# Reading an Antibody Interface on a KTSC Domain-Containing Protein

The binder, an antibody Fv, covers a tyrosine-rich helical surface of a KTSC domain-containing protein, along with the polar loops on either side and a nearby lysine.

Target sequence: MMKLSPVISKKLVAVGYNPFSMILRIQLKNGMYDFFNVPESVYTGLLNAHSKSYYHNTYIKNSYRYTKI

Starting design: VH: QVQLVQSGAEVKKPGASVKVSCKAFGYTSTDVVIHWVRQAPGQGLEWVGWILLRSGNTNYAQKFQGRVTMTRDTSISTAYMELSRLRSDDTAVYYCARYDPAKGAFDIWGQGTMVTVSS VL: DIQMTQSPSSVSASVGDRVTIACRASESISNLLNWYQQRPGKAPQLLIYAATKLQSGVPSRFSGSGSGTDFTLTINSLQPEDFATYYCQQLYDDPTTFGGGTKLEIK

Predicted starting complex, target first:
């Protein structure tokens, strides 16, 4: 259902976003995670960040509820 | 134009605490990460930690873990750094700086706050 | 933590000279390398980001090069206002780390 796009990053492998459910899906090297109620601007910020690992650590990791899947 | 303005210089005795403020002007977004960097007289730059204003989430350099607390008040666009159990080697200028995720850099710096710790 | 080593620690030069400053990372940081200029008594200012990109308002006499572990800041035709301390920084990994600085002094 949600399509993941590969990214170049130290920690992240792929990311996907569904704007209707507001779910950000992140494939990390250690597992896959769904982050809930994520604004689309945060997803586009992640895509445009020069360091996606830094962006994830600062803007996402402890800012949104999540489930490991 | 975006600007970071810090609180004034402080003189403290060993064992005391100091709290430095960093107020942002020129925007109202809370999706801002503020880093704190210090510089002892004649020395280089040393990273202290960061805070995300929206959430209050922080990350501190291991050297300062247990002695530093970063907080914020989003209603006045202000970040704070408090350093406790001060000692003479904490004498430094303390800077706040904004992380710009698109550049991957600190694009705006505060003017710095001199903290002097002396007996 | 990624160690950043700058060289030289200081350099003495004249107005009009060309100066290069080196920065080496202890492991590959891709192009996630920044340069800051700090004039005496002032806060640092962003000069170059992403190894090669000039911050808005930075004169074209400044340039950055390198990728991976070895990076260079070059200043062509030094001006009086360029006598300052220069710092490299990696933002590839958390925590961020700075080089030790290079002080550029007037001869």
């Amino acid at each position: 259902m949600m399509k993941l796009s590969p990214v170049i990053s130290k920690k992240l492998v792929a990311v996907g976003y569904n704007p209707f459910s507001m779910i950000l899906r992140i494939q990390l090297k250690n597992g896959m995670y769904d982050f809930f109620n994520v604004p689309e601007s945060v997803y586009t910020g992640l895509l445009n960040a020069h360091s996606k690992s830094y962006y994830h650590n600062t803007y996402i990791k402890n800012s949104y509820r999540y489930t490991k899947i | 134009q975006v600007q970071l303005v810090q609180s004034g210089a402080e003189v403290k005795k060993p064992g005391a605490s100091v709290k430095v403020s960093c107020k942002a002007f020129g925007y109202t977004s809370t999706d801002v990460v503020i880093h704190w960097v210090r510089q002892a007289p004649g020395q280089g730059l040393e990273w202290v930690g960061w805070i995300l204003l929206r959430s209050g989430n922080t990350n501190y350099a291991q050297k300062f873990q247990g002695r530093v607390t970063m907080t914020r008040d989003t209603s006045i666009s202000t970040a704070y750094m408090e350093l406790s159990r001060l000692r003479s080697d904490d004498t430094a200028v303390y800077y706040c700086a904004r992380y710009d995720p698109a550049k991957g850099a600190f694009d705006i710096w505060g003017q710095g706050t001199m903290v002097t710790v002396s007996s | 933590d990624i160690q950043m080593t700058q060289s030289p620690s200081s350099v003495s030069a004249s107005v009009g000279d060309r100066v290069t400053i080196a920065c080496r990372a202890s492991e590959s940081i891709s192009n996630l390398l920044n340069w800051y200029q700090q004039r005496p008594g002032k806060a640092p200012q962003l000069l170059i980001y992403a190894a090669t990109k000039l911050q808005s308002g930075v004169p074209s006499r400044f340039s950055g090069s390198g990728s991976g572990t070895d990076f260079t800041l070059t200043i062509n035709s030094l001006q009086p206002e360029d006598f300052a301390t220069y710092y490299c920084q990696q933002l590839y990994d958390d925590p961020t780390t700075f080089g030790g600085g290079t002080k550029l002094e007037i001869k």

Binder residues are marked heavy or light, and numbering runs sequentially along each chain. All structures and outcomes here come from computation rather than experiment. Each mutant is built from, and compared with, the best design so far, called the incumbent.

## CDR-H2 and CDR-L1 at the flanking loops

What is the binding outcome of heavy S55N?

Prediction: An improvement. In CDR-H2, serine only grazes target S63, whereas the longer asparagine hydrogen-bonds to it. Hydrogen bonds also appear from heavy H35 to target Y54 and from light D94 to target N57, while some CDR-H2 packing is lost, so the benefit may not be purely local. This mutant becomes the incumbent.

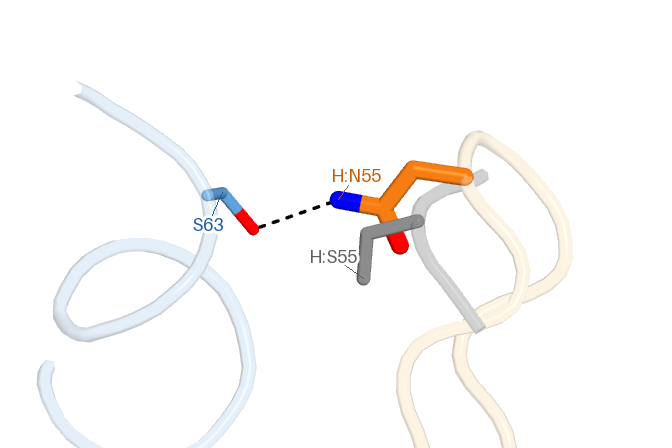
Heavy S55N is shown beside target S63, with the old side chain gray, the new one orange and the target blue. Throughout, dashed lines are the polar contacts of just the one model drawn; only those that persist from model to model count as bonds in the text.

How would light L32Q alter engagement with the target?

Prediction: It strengthens engagement. Leucine in CDR-L1 rests against target H50 and S51. Glutamine keeps that packing and adds hydrogen bonds to the H50 backbone and to S51, suggesting that an amide suits this polar loop. The change is carried forward.

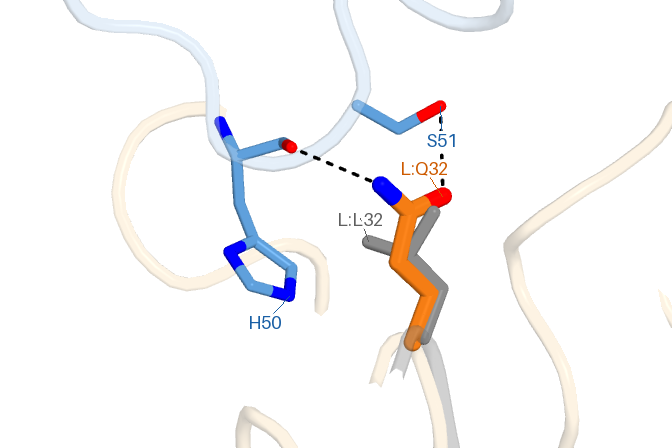
Light L32Q is shown with target H50 and S51.

Does heavy N55Y make the association less stable?

Prediction: Yes, it becomes less stable. Tyrosine trades the hydrogen bond to target S63 for packing against S63 and Y64. Its bulk may disturb its neighbours, since heavy R54 loses its hydrogen bonds and heavy D31 stops packing against target Y59. Asparagine stays.

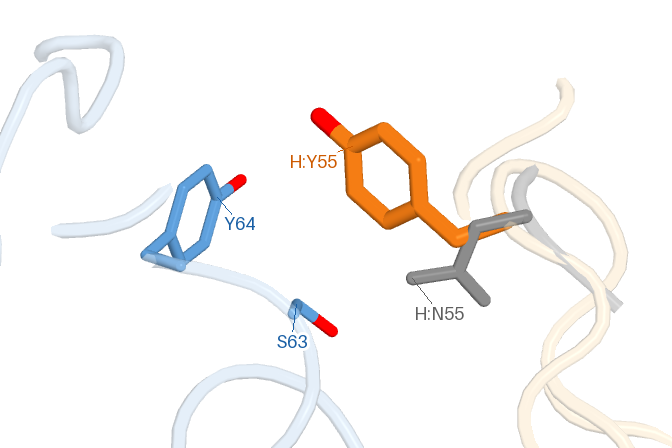
Heavy N55Y is shown with target S63 and Y64.

## Around the helical tyrosines

Is the heavy Y99R mutant a weaker or stronger partner?

Prediction: Much weaker, it appears. The CDR-H3 tyrosine lies against target Y54 and Y59. The mutant cannot be placed reliably on the target, so its contacts are unknown, but a flexible, charged side chain is plausibly a poor substitute for the ring.

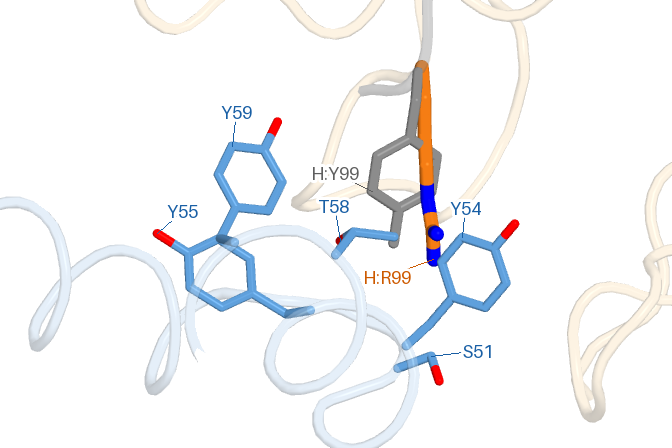
Heavy Y99R is laid onto the incumbent's pose near target Y54, Y55 and Y59.

Should heavy L52S be avoided?

Prediction: Yes, binding drops sharply. Leucine in CDR-H2 presses against target Y59, while serine merely brushes target T58. New contacts elsewhere, including backbone hydrogen bonds from heavy D31 and light L91, apparently cannot replace that hydrophobic cover.

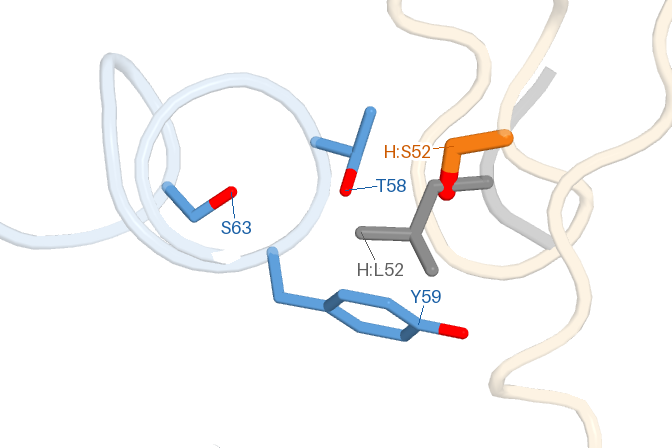
Heavy L52S is shown with target T58, Y59 and S63.

What does heavy P101Q do to binding?

Prediction: A large reduction. Glutamine keeps this CDR-H3 proline's backbone hydrogen bond with target H50 and its packing against target Y55 and Y59. Among other shifts, however, heavy R54 loses its hydrogen bonds. Proline's rigidity may hold the loop in a shape that seats the wider interface.

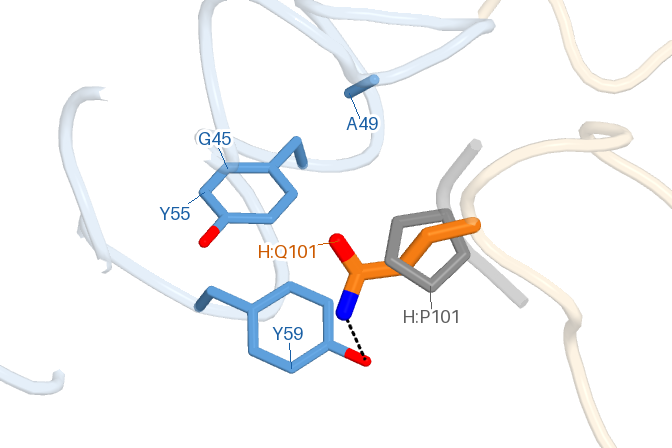
Heavy P101Q is shown with target A49, Y55 and Y59.

How would light L91M affect engagement?

Prediction: It leaves engagement about the same. Leucine and methionine, similarly sized and hydrophobic, each lean on target Y54 from CDR-L3. Light N31 loses its hydrogen bond to target H50 at no evident cost. The incumbent keeps leucine.

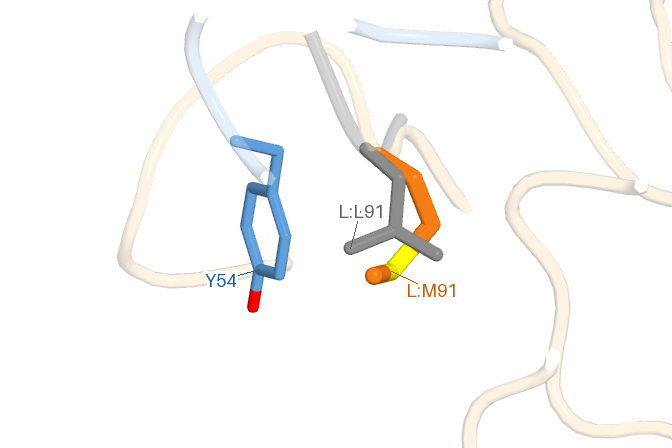
Light L91M is shown with target Y54.

## CDR-H2 where helix meets loop

Does heavy R54V destabilize the association?

Prediction: Yes, stability falls. Arginine hydrogen-bonds to the backbone of target Y59 and to target Y64. Valine, short and nonpolar, makes no lasting contact. Heavy D31 switches from packing against target Y59 to a backbone hydrogen bond with it, apparently too little compensation.

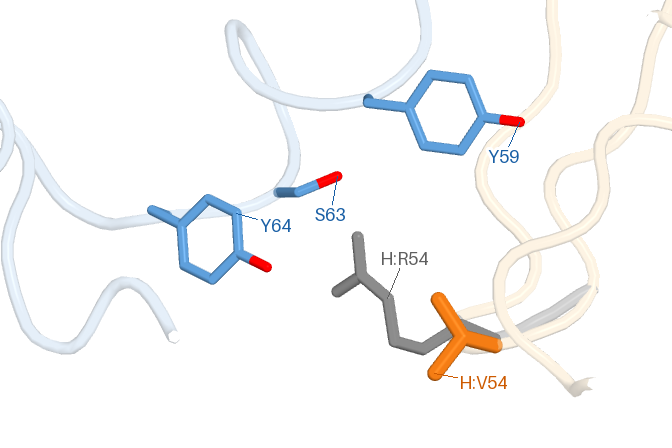
Heavy R54V is shown with target Y59, S63 and Y64.

Is the heavy N57Q mutant a weaker or stronger partner?

Prediction: Far weaker, it seems. Asparagine hydrogen-bonds to the backbone of target N62 and to target S63, while glutamine only rests against N62. The amide is the same, so the extra methylene probably pushes it out of register.

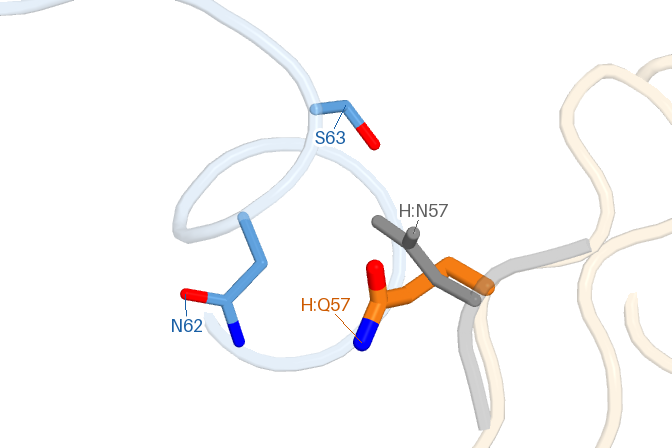
Heavy N57Q is shown with target N62 and S63.

Should heavy R54Y be avoided?

Prediction: Yes, binding drops. Like valine, tyrosine gives up the hydrogen bonds to target Y59 and Y64 and finds no steady partner. Size alone seems unable to replace arginine's flexible reach and hydrogen-bond donors.

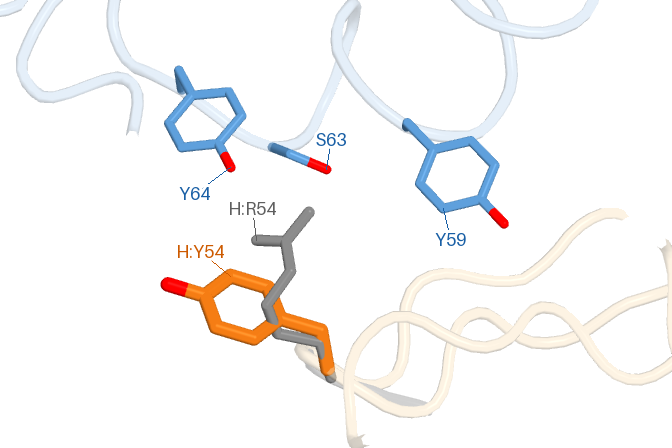
Heavy R54Y is shown with target Y59, S63 and Y64.

## The heavy and light CDR3 loops

What is the binding outcome of heavy A102T?

Prediction: No meaningful shift. Alanine only skims target N48, A49 and H50, and threonine is similarly loose against N48 and H50. This position seems peripheral, and the incumbent keeps alanine.

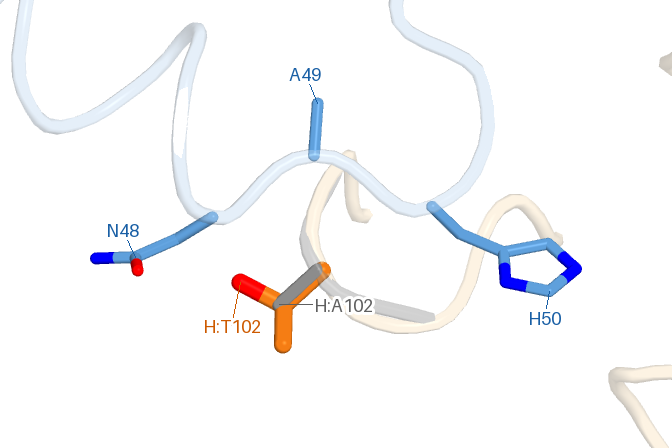
Heavy A102T is shown with target N48, A49 and H50.

How would heavy Y99F alter engagement?

Prediction: It weakens engagement. Phenylalanine preserves the packing against target Y54 and Y59 but lacks the hydroxyl. Light N31 loses its hydrogen bond to target H50, yet that loss is tolerated with light L91M, so the contacts offer no clear explanation.

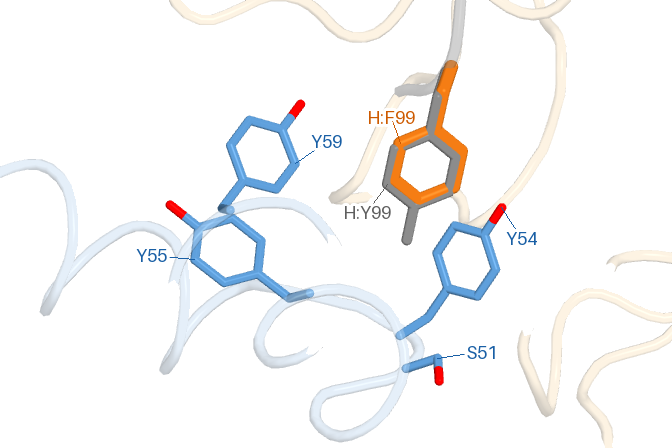
Heavy Y99F is shown with target S51, Y54, Y55 and Y59.

Does light D93F make the association less stable?

Prediction: Yes, it loses stability. Aspartate forms a salt bridge with target K10, which phenylalanine hardly reaches. The salt bridge from light E27 to that lysine also disappears, as do contacts from light Q32 and D94. Lost charge pairing is a likely contributor.

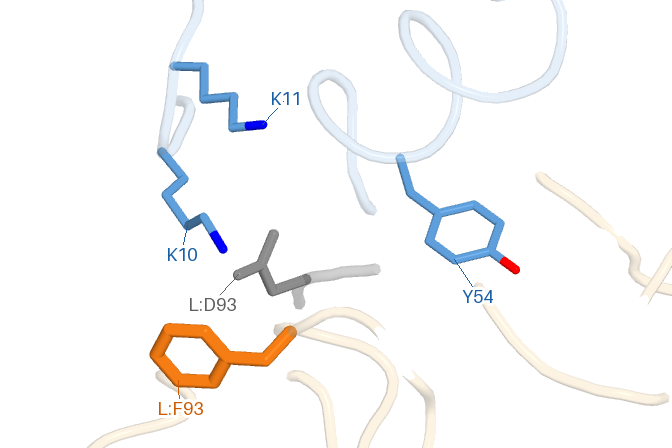
Light D93F is shown with target K10, K11 and Y54.

Is the light Y92S mutant a weaker or stronger partner?

Prediction: Stronger, it appears. Tyrosine lies against target K10, whereas serine only grazes target K10, S51 and Y54. Light D94 gains a hydrogen bond to target Y54, though light Q32 loses its packing and its bond to the target H50 backbone. The smaller residue may let CDR-L3 settle better, but these mixed shifts leave the cause uncertain. This mutant becomes the incumbent.

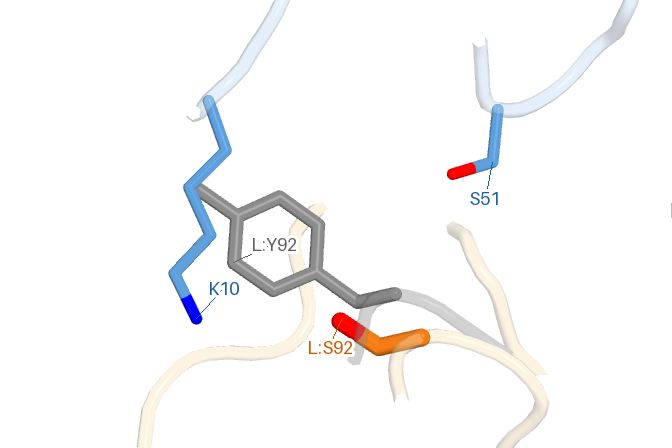
Light Y92S is shown with target K10 and S51.

## Along the target from Y54 to S63

Should heavy Y99F be avoided with light S92 in place?

Prediction: Yes, binding drops here too. The ring still meets target Y54 and Y59, and no contact is lost elsewhere. The hydroxyl seems to matter in a way the contacts do not reveal.

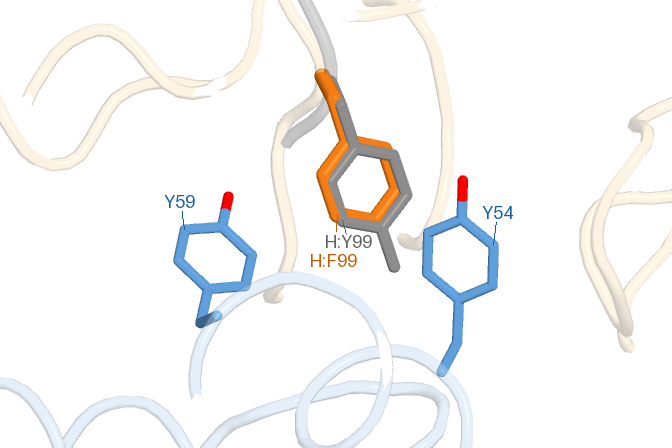
Heavy Y99F is shown with target Y54 and Y59.

What does heavy N57Y do to binding?

Prediction: A reduction. Tyrosine keeps the hydrogen bond to the backbone of target N62 and adds packing there, but loses the bond to target S63. Retaining the backbone bond may explain why the penalty is milder than glutamine's.

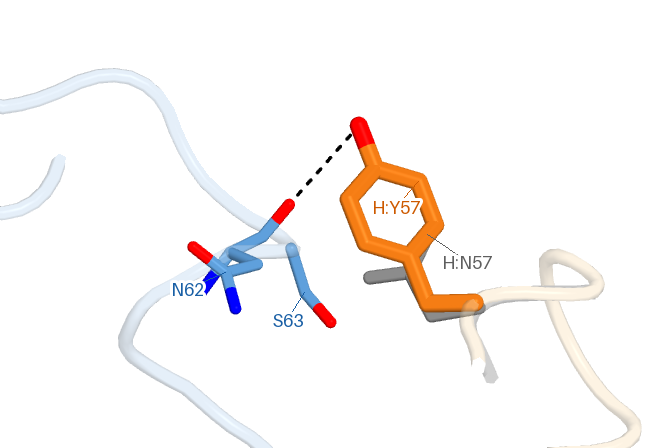
Heavy N57Y is shown with target N62 and S63.

How would heavy L52V affect engagement?

Prediction: It greatly weakens engagement. Like serine, valine leaves target Y59 and scarcely reaches target T58. Contacts gained by heavy H35, heavy W50 and light Q32 do not rescue it. The position apparently needs leucine's length, and hydrophobicity alone is insufficient.

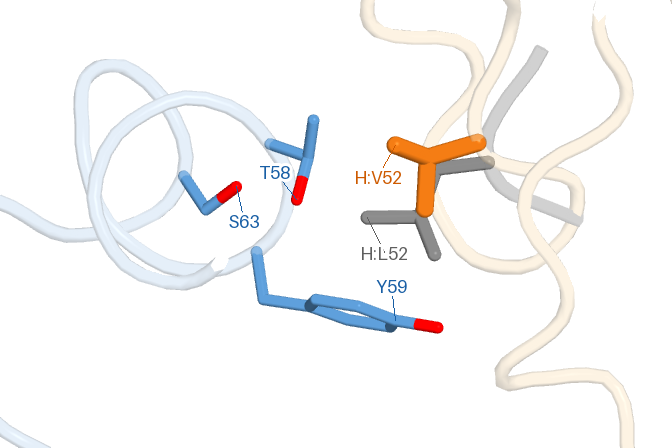
Heavy L52V is shown with target T58, Y59 and S63.

Does light D94W destabilize the association?

Prediction: Yes, severely. Tryptophan still lies against target Y54 but loses aspartate's hydrogen bond to it. Although light Q32 recovers its earlier contacts, a bulky ring seems a poor replacement for a compact hydrogen-bond acceptor.

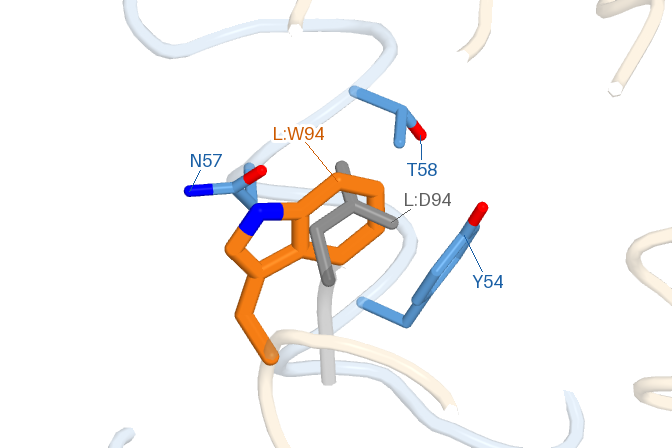
Light D94W is shown with target Y54, N57 and T58.

## The whole interface

The best design carries heavy S55N, light L32Q and light Y92S. It is predicted to bind far better than the start, and its interface is modelled with confidence.

Final design: VH: QVQLVQSGAEVKKPGASVKVSCKAFGYTSTDVVIHWVRQAPGQGLEWVGWILLRNGNTNYAQKFQGRVTMTRDTSISTAYMELSRLRSDDTAVYYCARYDPAKGAFDIWGQGTMVTVSS VL: DIQMTQSPSSVSASVGDRVTIACRASESISNQLNWYQQRPGKAPQLLIYAATKLQSGVPSRFSGSGSGTDFTLTINSLQPEDFATYYCQQLSDDPTTFGGGTKLEIK

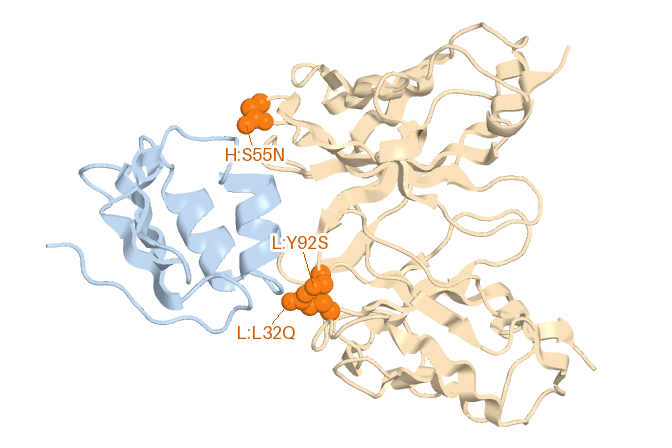
The final complex shows the target in pale blue and the binder in pale orange, with side chains that differ from the start as orange spheres.

On the target helix, the predictions favor closely fitted nonpolar and aromatic side chains: heavy V33 and L52 against target Y59, heavy Y99 across target Y54 and Y59, and heavy P101 against target Y55 and Y59. Target Y54 also takes leucine or methionine at light 91 and a hydrogen bond from light D94.

At the loops, they favor polar groups of suitable length: heavy R54 reaching target Y64 and the Y59 backbone, heavy N55 and N57 meeting the target N62–S63 segment, and light Q32 meeting target S51. Near target K10, they favor keeping the acidic light E27 and D93, with serine rather than tyrosine at light 92.

The predictions argue against shortening heavy L52, replacing heavy R54 or P101, and putting aromatic rings at heavy 55, heavy 57, light 93 or light 94. Even conservative changes such as heavy N57Q and Y99F are expected to cost binding, so this surface appears to reward exact geometry as much as chemical class.